# A nanobody meets the end of a helix

Let's begin with an asparagine. It sits where a helix gives way to a loop on our target, 5-carboxymethyl-2-hydroxymuconate isomerase from Acinetobacter, offering a binder both a side chain to lean on and a backbone to hydrogen-bond with. Every structure and effect here is a model's prediction, plausible but never measured.

Here is the target: MPHIHLEYSDQLQALEMKPLLSRINRTLVENGLFGNASDIKSRAICQQDYVIGLDESAQAYVHAKISILKGRSTALKQEISRTVLEVLQDYLPPQNELTLQLCVEILEMDPDIYSKAIIHP

And here is the starting nanobody: EVKLVESGGGLVQPGGSLRLSCAASGFEFEVVIMGWYRQTPGKQRDLVADILVLGSTNYGDSVKGRFTISRDNTKNTVYLQMNSLKPEDTAVYYCARIRVRGGERYPYWGQGTQVTVSS

The predicted pose of the binder on its target:
Amino acid sequence: MPHIHLEYSDQLQALEMKPLLSRINRTLVENGLFGNASDIKSRAICQQDYVIGLDESAQAYVHAKISILKGRSTALKQEISRTVLEVLQDYLPPQNELTLQLCVEILEMDPDIYSKAIIHP
Amino acid sequence: EVKLVESGGGLVQPGGSLRLSCAASGFEFEVVIMGWYRQTPGKQRDLVADILVLGSTNYGDSVKGRFTISRDNTKNTVYLQMNSLKPEDTAVYYCARIRVRGGERYPYWGQGTQVTVSS
């Protein structure tokens, strides 16, 4: 059930996002924050149309939205967001003359209206 | 300030049992991996067991089937039940808070408690 959406500004489009997504998923599983690795679905979307603040300085962003079912404690949600932020910081080295804003948020889905099925080969 | 306080060590005969406890404070206990390591003089600390945030457990090969790790998040305490003890289990046992970063384990250690298995 966890869905992870990375949205990022196009100054970062040269970075390999699939390894970053894999590292996010692996780190979450290795820290025991999700029980089944195959349930984590992560994707990244490069954005070309954006404004950061007043558009007066060279800035870029990565925004991770992590959608999970309701029911986890605030402490557990905080640990998930902190862990993903740490992976982003480790993967994205300082960029010359560019300020990076790295943001992670937890979004909760109502289990009563979330539907999922698995189709086996 | 992170504190890990081990207790329950001591002298026991081969075939006996001990239960180690580790009282934790200074961090969000429920959201981290907890574990037990052990060390004999002149050797590195080896993982004995860990228990993940959602309750799944891992054990070192030499202790599988004899040792059981558990946690009580309401008491911020992790336990190690050690059964069928052997002389080679003699070591200082360390409670650890463990985080994984970049594929590497980063334990934070307690002070240790001595376990001695001897006739």
């Amino acid at each position: 059930m966890p869905h992870i959406h990375l949205e990022y500004s196009d100054q970062l489009q040269a970075l390999e996002m699939k390894p970053l997504l894999s590292r996010i998923n692996r780190t979450l599983v290795e820290n025991g924050l999700f029980g089944n690795a195959s349930d984590i679905k992560s994707r990244a979307i490069c954005q070309q149309d954006y404004v950061i603040g007043l558009d007066e300085s060279a800035q870029a962003y990565v925004h991770a939205k992590i959608s999970i079912l309701k029911g986890r404690s605030t402490a557990l949600k905080q640990e998930i967001s902190r862990t993903v932020l740490e992976v982003l910081q480790d993967y994205l080295p300082p960029q010359n003359e560019l300020t990076l804003q790295l943001c992670v948020e937890i979004l909760e889905m109502d289990p009563d209206i979330y539907s999922k099925a698995i189709i086996h080969p | 300030e992170v504190k890990l306080v081990e207790s329950g060590g001591g002298l026991v005969q081969p075939g006996g049992s001990l239960r180690l406890s580790c009282a934790a404070s200074g961090f969000e206990f429920e959201v981290v991996i907890m574990g037990w390591y052990r060390q004999t003089p002149g050797k590195q600390r080896d993982l004995v067991a860990d228990i993940l945030v959602l309750g799944s457990t891992n054990y070192g090969d030499s202790v599988k089937g004899r040792f059981t790790i558990s946690r009580d998040n309401t008491k911020n305490t992790v336990y190690l039940q050690m059964n069928s003890l052997k002389p080679e289990d003699t070591a200082v046992y360390y409670c650890a808070r463990i985080r994984v970063r970049g594929g590497e384990r980063y334990p934070y250690w307690g002070q240790g408690t001595q376990v001695t298995v001897s006739s």

Numbering runs sequentially along each chain, without an antibody scheme. Our asparagine is target N31, touched by binder I33 in CDR1 and V100 in CDR3. CDR2 rests against the adjoining loop, while binder R99 and R101 face acidic residues on a second helix. We compare each mutant with the parent sequence, meaning the best design so far.

## 1. I33V/R101L/G102A

The predicted effect of I33V/R101L/G102A on binding is favorable. In CDR3, L101 gives up arginine's salt bridges to target E86 and D90, instead lying against both residues and V87. A102 touches target R23 and makes a backbone hydrogen bond to T27, where glycine had no steady partner. Binder V33 stays against target N31, and binder V53 gains a backbone bond to that asparagine.

Better packing may outweigh the lost charge pairs, though we cannot credit any single mutation. All three enter the parent sequence.

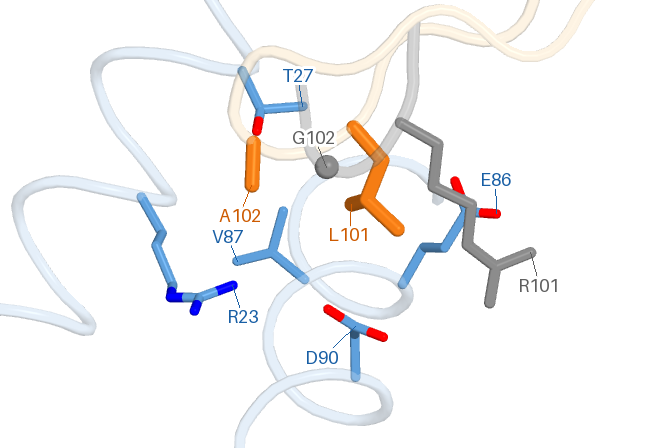
R101L and G102A, old side chains in gray and new in orange, with target R23, T27, E86, V87 and D90 in blue. Dashes in these pictures mark polar contacts in a single prediction; only those that persist from model to model count as bonds in the text.

## 2. V100T

As for V100T, the binder ends up binding far worse in the model. This CDR3 valine rests on target E30 and N31, with a backbone bond to N31. With threonine, no reliable complex emerges. The two are similar in shape, so exchanging a methyl for a hydroxyl may remove useful nonpolar surface.

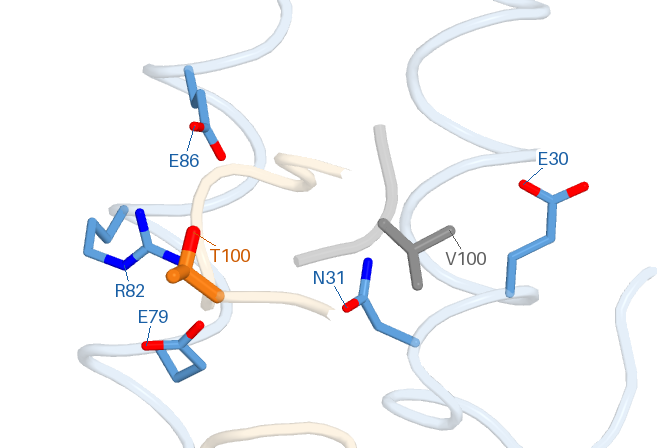
V100T overlaid on the parent's pose, near target E30 and N31.

## 3. L54F

L54F is expected to weaken binding greatly. In CDR2, leucine touches target G32 and L33 and pairs its backbone with G32. The mutant cannot be placed confidently. Both side chains are hydrophobic, which suggests that the rigid ring is a poorer shape for this loop.

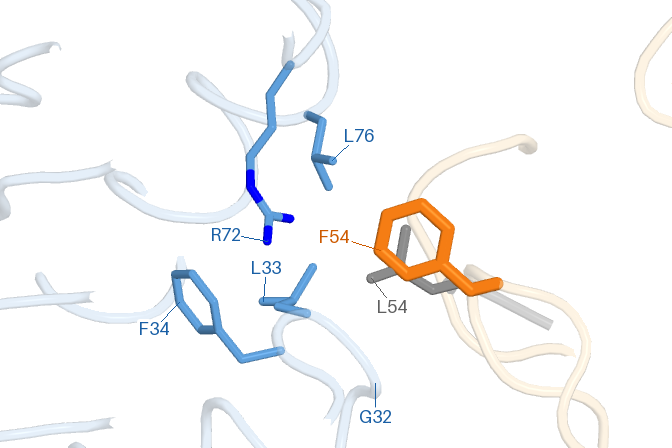
L54F beside target G32, L33, F34 and L76.

## 4. L52Y/V100H/G103Y

If we apply L52Y/V100H/G103Y, predicted binding goes down sharply. In the parent sequence, L52 in CDR2 and V100 together cover target E30 through G32, while binder G103 bonds to target E30 through its backbone. The mutant has no dependable pose. Three new rings might crowd this stretch, but their effects are inseparable here.

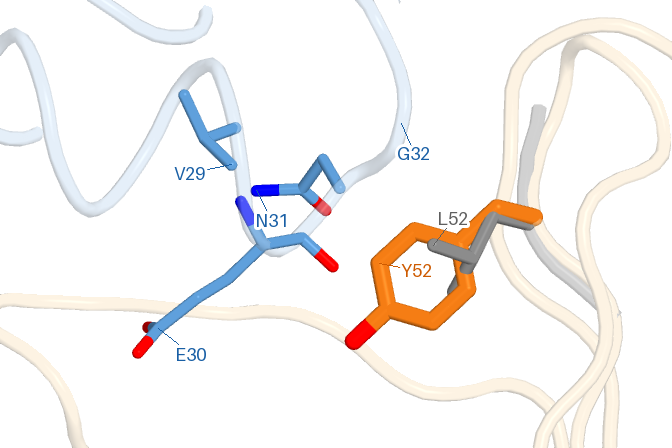
L52Y overlaid on the parent's pose, near target V29 through G32.

## 5. V31N/R99H/A102W

With V31N/R99H/A102W in place, the modelled binder engages the target far worse than the parent sequence does. Previously, V31 in CDR1 touched target A75 and E79, binder R99 paired with target E86, and binder A102 met target R23 and T27. Now the docking is uncertain. Added polarity, lost charge or extra bulk could each contribute.

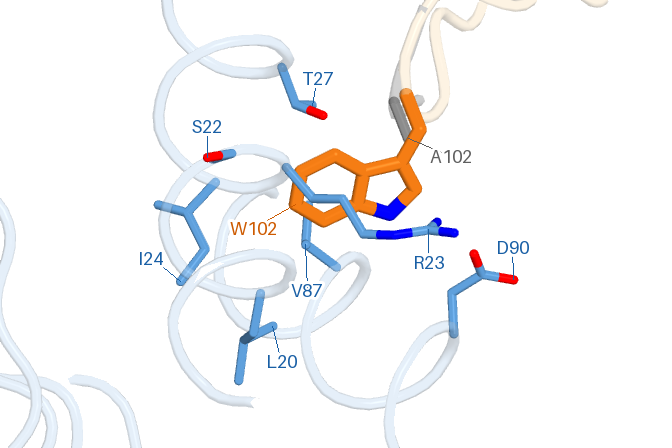
A102W overlaid on the parent's pose, near target R23, T27, V87 and D90.

## 6. V31Y/V100I/A102F

The model says V31Y/V100I/A102F greatly weakens the interface. Yet binder Y31 hydrogen-bonds to target S73 and touches A75 and L76, leaving E79. Binder F102 keeps alanine's contacts and adds target R26 and a backbone bond to E30. Binder I100 retains its backbone bond to target N31 but stops packing against it. These contacts don't explain so large a drop, and they remind us that new contacts need not mean a better design.

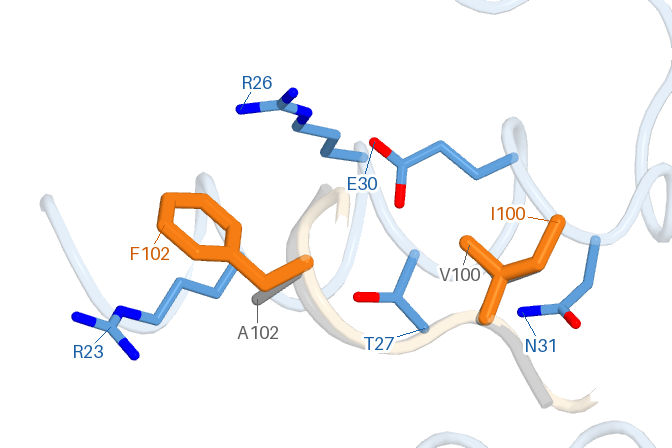
A102F and V100I with target R23, R26, T27, E30 and N31.

## 7. E28F/V33T/L54F

The computed effect of E28F/V33T/L54F on binding is detrimental. In CDR1, F28 settles onto target A75, which glutamate only grazed, but T33 draws back from target N31. In CDR2, F54 merely brushes the target, and the backbone bonds to target N31 and G32 both disappear. The peripheral gain apparently cannot pay for a looser center.

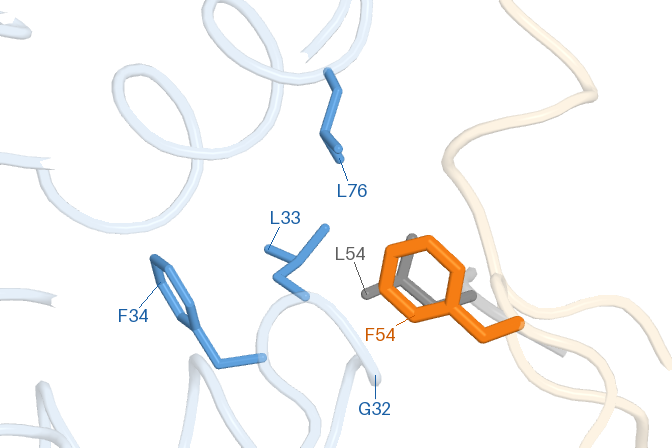
L54F with target G32, L33, F34 and L76.

## 8. V31E/R99Y/V100Q

As for V31E/R99Y/V100Q, predicted binding ends up much worse, and no convincing pose remains. Binder position 31 would bring a negative charge toward target E79, position 99 can no longer form a salt bridge with target E86, and position 100 trades nonpolar packing for an amide. A more negative binder plausibly suits that acidic helix poorly.

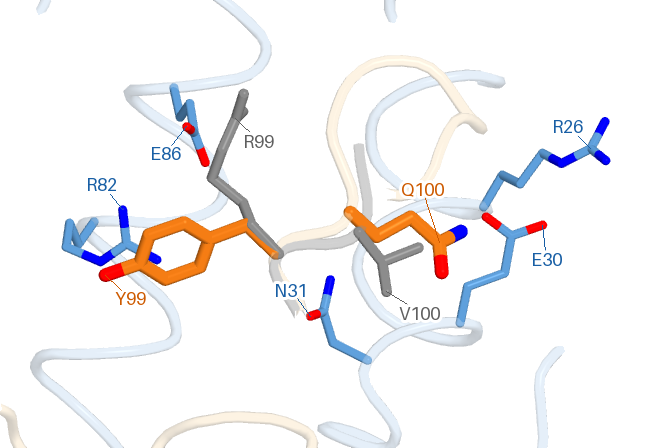
V100Q and R99Y overlaid on the parent's pose, near target E30, N31, R82 and E86.

## 9. L52W/R99G/A102Y

We expect L52W/R99G/A102Y to weaken binding severely. Large rings replace the leucine on target N31 and G32 and the alanine on target R23, while glycine removes the salt bridge to target E86. Without a trustworthy structure, crowding and lost charge remain only possible causes.

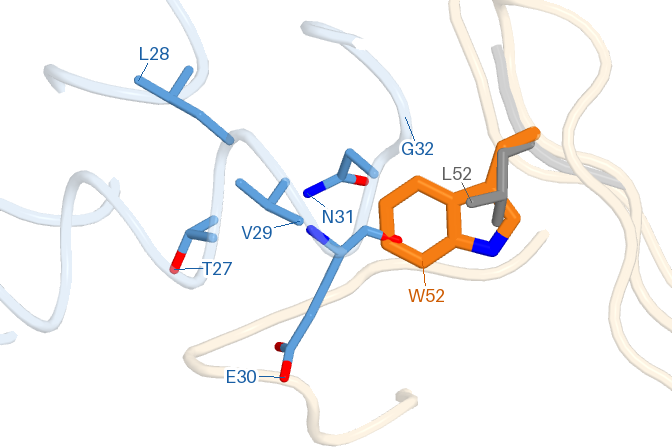
L52W overlaid on the parent's pose, near target T27 through G32.

## 10. V31A/L52Y/V53A

If V31A/L52Y/V53A is applied, computed binding falls steeply. The alanines shorten side chains that touched target A75, E79 and L33, while tyrosine enlarges the one against target N31 and G32. The model finds no clear arrangement, perhaps because the mutant leaves gaps in some places and overfills another.

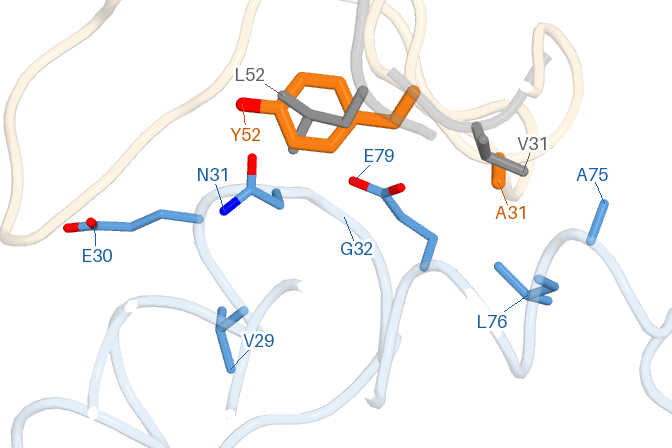
L52Y and V31A with target N31, G32, A75 and E79.

## 11. V33Y

With V33Y in place, predicted engagement is far poorer than for the parent sequence. The CDR1 valine sits directly against target N31, and the tyrosine mutant has no well-defined pose. We can infer that there is little room for a ring here.

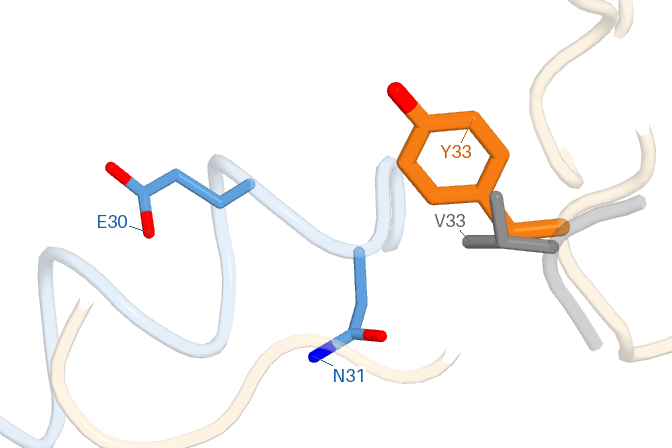
V33Y beside target E30 and N31.

## 12. V31Y/V100N/L101Y

According to the model, V31Y/V100N/L101Y weakens the interface drastically. It replaces three aliphatic side chains at once: those on target A75 and E79, on E30 and N31, and on E86, V87 and D90. Placement becomes unreliable, so we cannot tell whether bulk or polarity matters more.

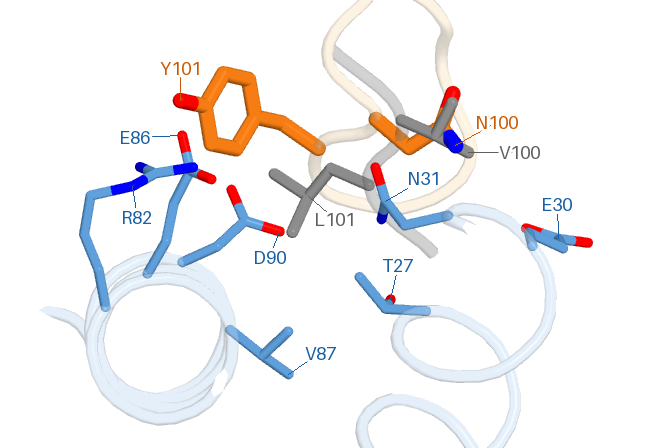
L101Y and V100N overlaid on the parent's pose, near target E30, N31, E86, V87 and D90.

## 13. V33L

The predicted effect of V33L on binding is strongly detrimental. Although longer than valine, the new leucine only skims target E30 and N31. Binder R99 gains a salt bridge to target E79, but CDR2 loses its backbone bonds to target N31 and G32. One extra carbon and a shifted branch seem enough to unseat the neighboring loop.

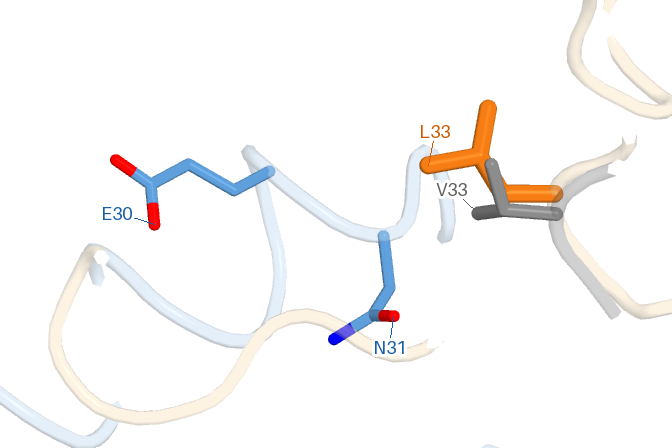
V33L beside target E30 and N31.

## 14. V100Y

As for V100Y, the binder ends up binding better in the model. Tyrosine keeps valine's packing against target E30 and N31 and its backbone bond to N31. The gains appear next door, where binder R99 adds a salt bridge to target E79, plus a hydrogen bond and packing with T83.

The ring may supply the nonpolar surface that threonine lacked while helping position the arginine. V100Y joins the parent sequence.

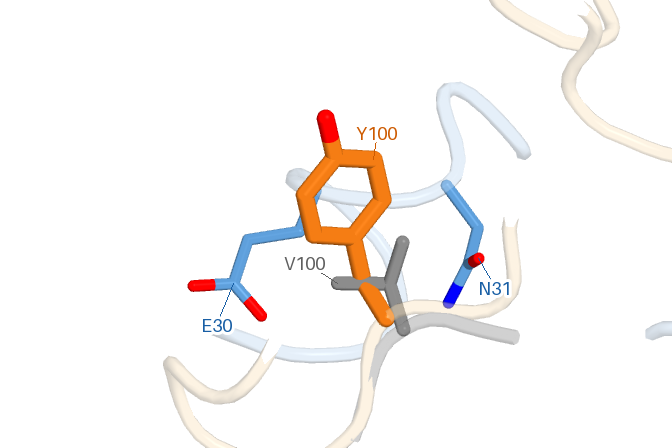
V100Y beside target E30 and N31.

## 15. E28T/E104I/P107D

E28T/E104I/P107D is expected to leave binding about as it is. Binder position 28 just grazes target A75 either way, and CDR3 positions 104 and 107 have no lasting target contact before or after. That probably explains the tolerance, and the parent sequence stays unchanged.

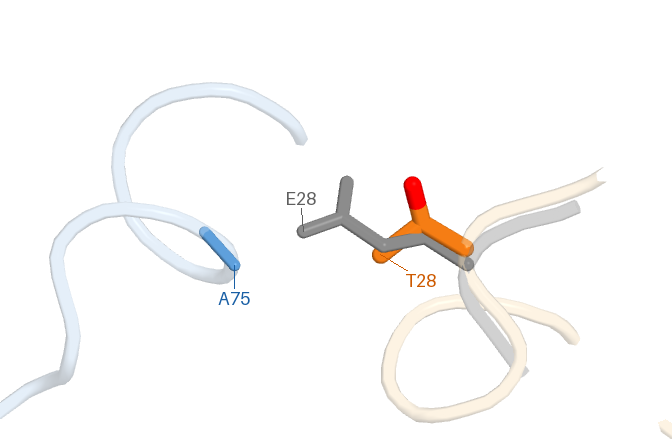
E28T near target A75.

## 16. E28T/V32T/S56E

If we apply E28T/V32T/S56E, predicted binding goes up. Binder T28 loses even the faint touch on target A75, while position 32 in CDR1 and position 56 in CDR2 make no steady contact in either form. The contacts don't explain this gain. All three mutations are carried forward.

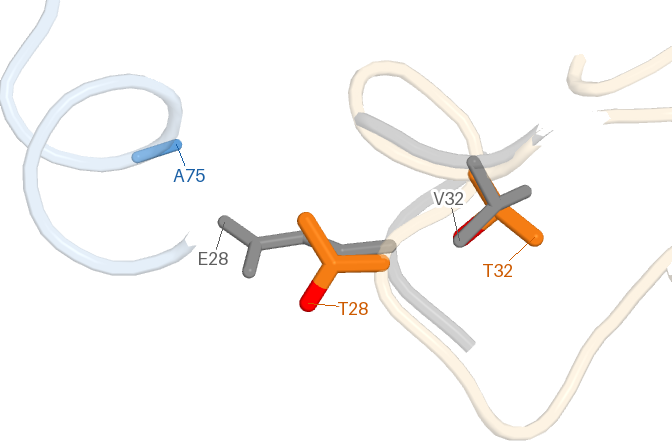
E28T and V32T near target A75.

## What this target wants

The best design carries E28T/V32T/I33V/S56E/V100Y/R101L/G102A. It is predicted to bind far better than the starting nanobody, with a confidently modelled interface.

Here is its sequence: EVKLVESGGGLVQPGGSLRLSCAASGFTFEVTVMGWYRQTPGKQRDLVADILVLGETNYGDSVKGRFTISRDNTKNTVYLQMNSLKPEDTAVYYCARIRYLAGERYPYWGQGTQVTVSS

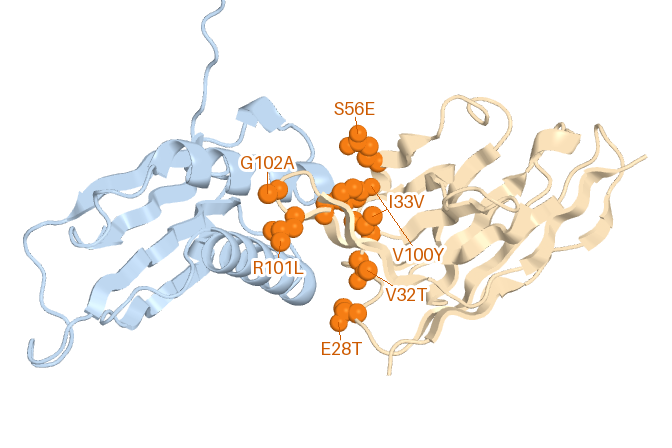
The final complex, with the target in pale blue, the binder in pale orange and side chains changed from the start as orange spheres.

The predictions favor a close fit around our asparagine. Binder V53 and L54 pair their backbones with target N31 and G32, flanked by binder V33 and L52, while binder V31 rests on target A75, L76 and E79. Modest aliphatic side chains suit these positions.

In CDR3, the predictions favor arginine at 99 to reach target E79, T83 and E86, and tyrosine at 100 against target E30 and N31. Binder L101 lies along the acidic helix, and the small A102 and G103 make backbone bonds to target T27 and E30, although these three positions were only varied in combination.

What should we avoid? The single mutants argue against leucine or tyrosine at binder position 33, phenylalanine at 54 and threonine at 100. More tentatively, the combinations argue against rings at 52 or 102 and against removing R99. Above all, the predictions favor side chains that leave the backbone bonds around target N31 undisturbed.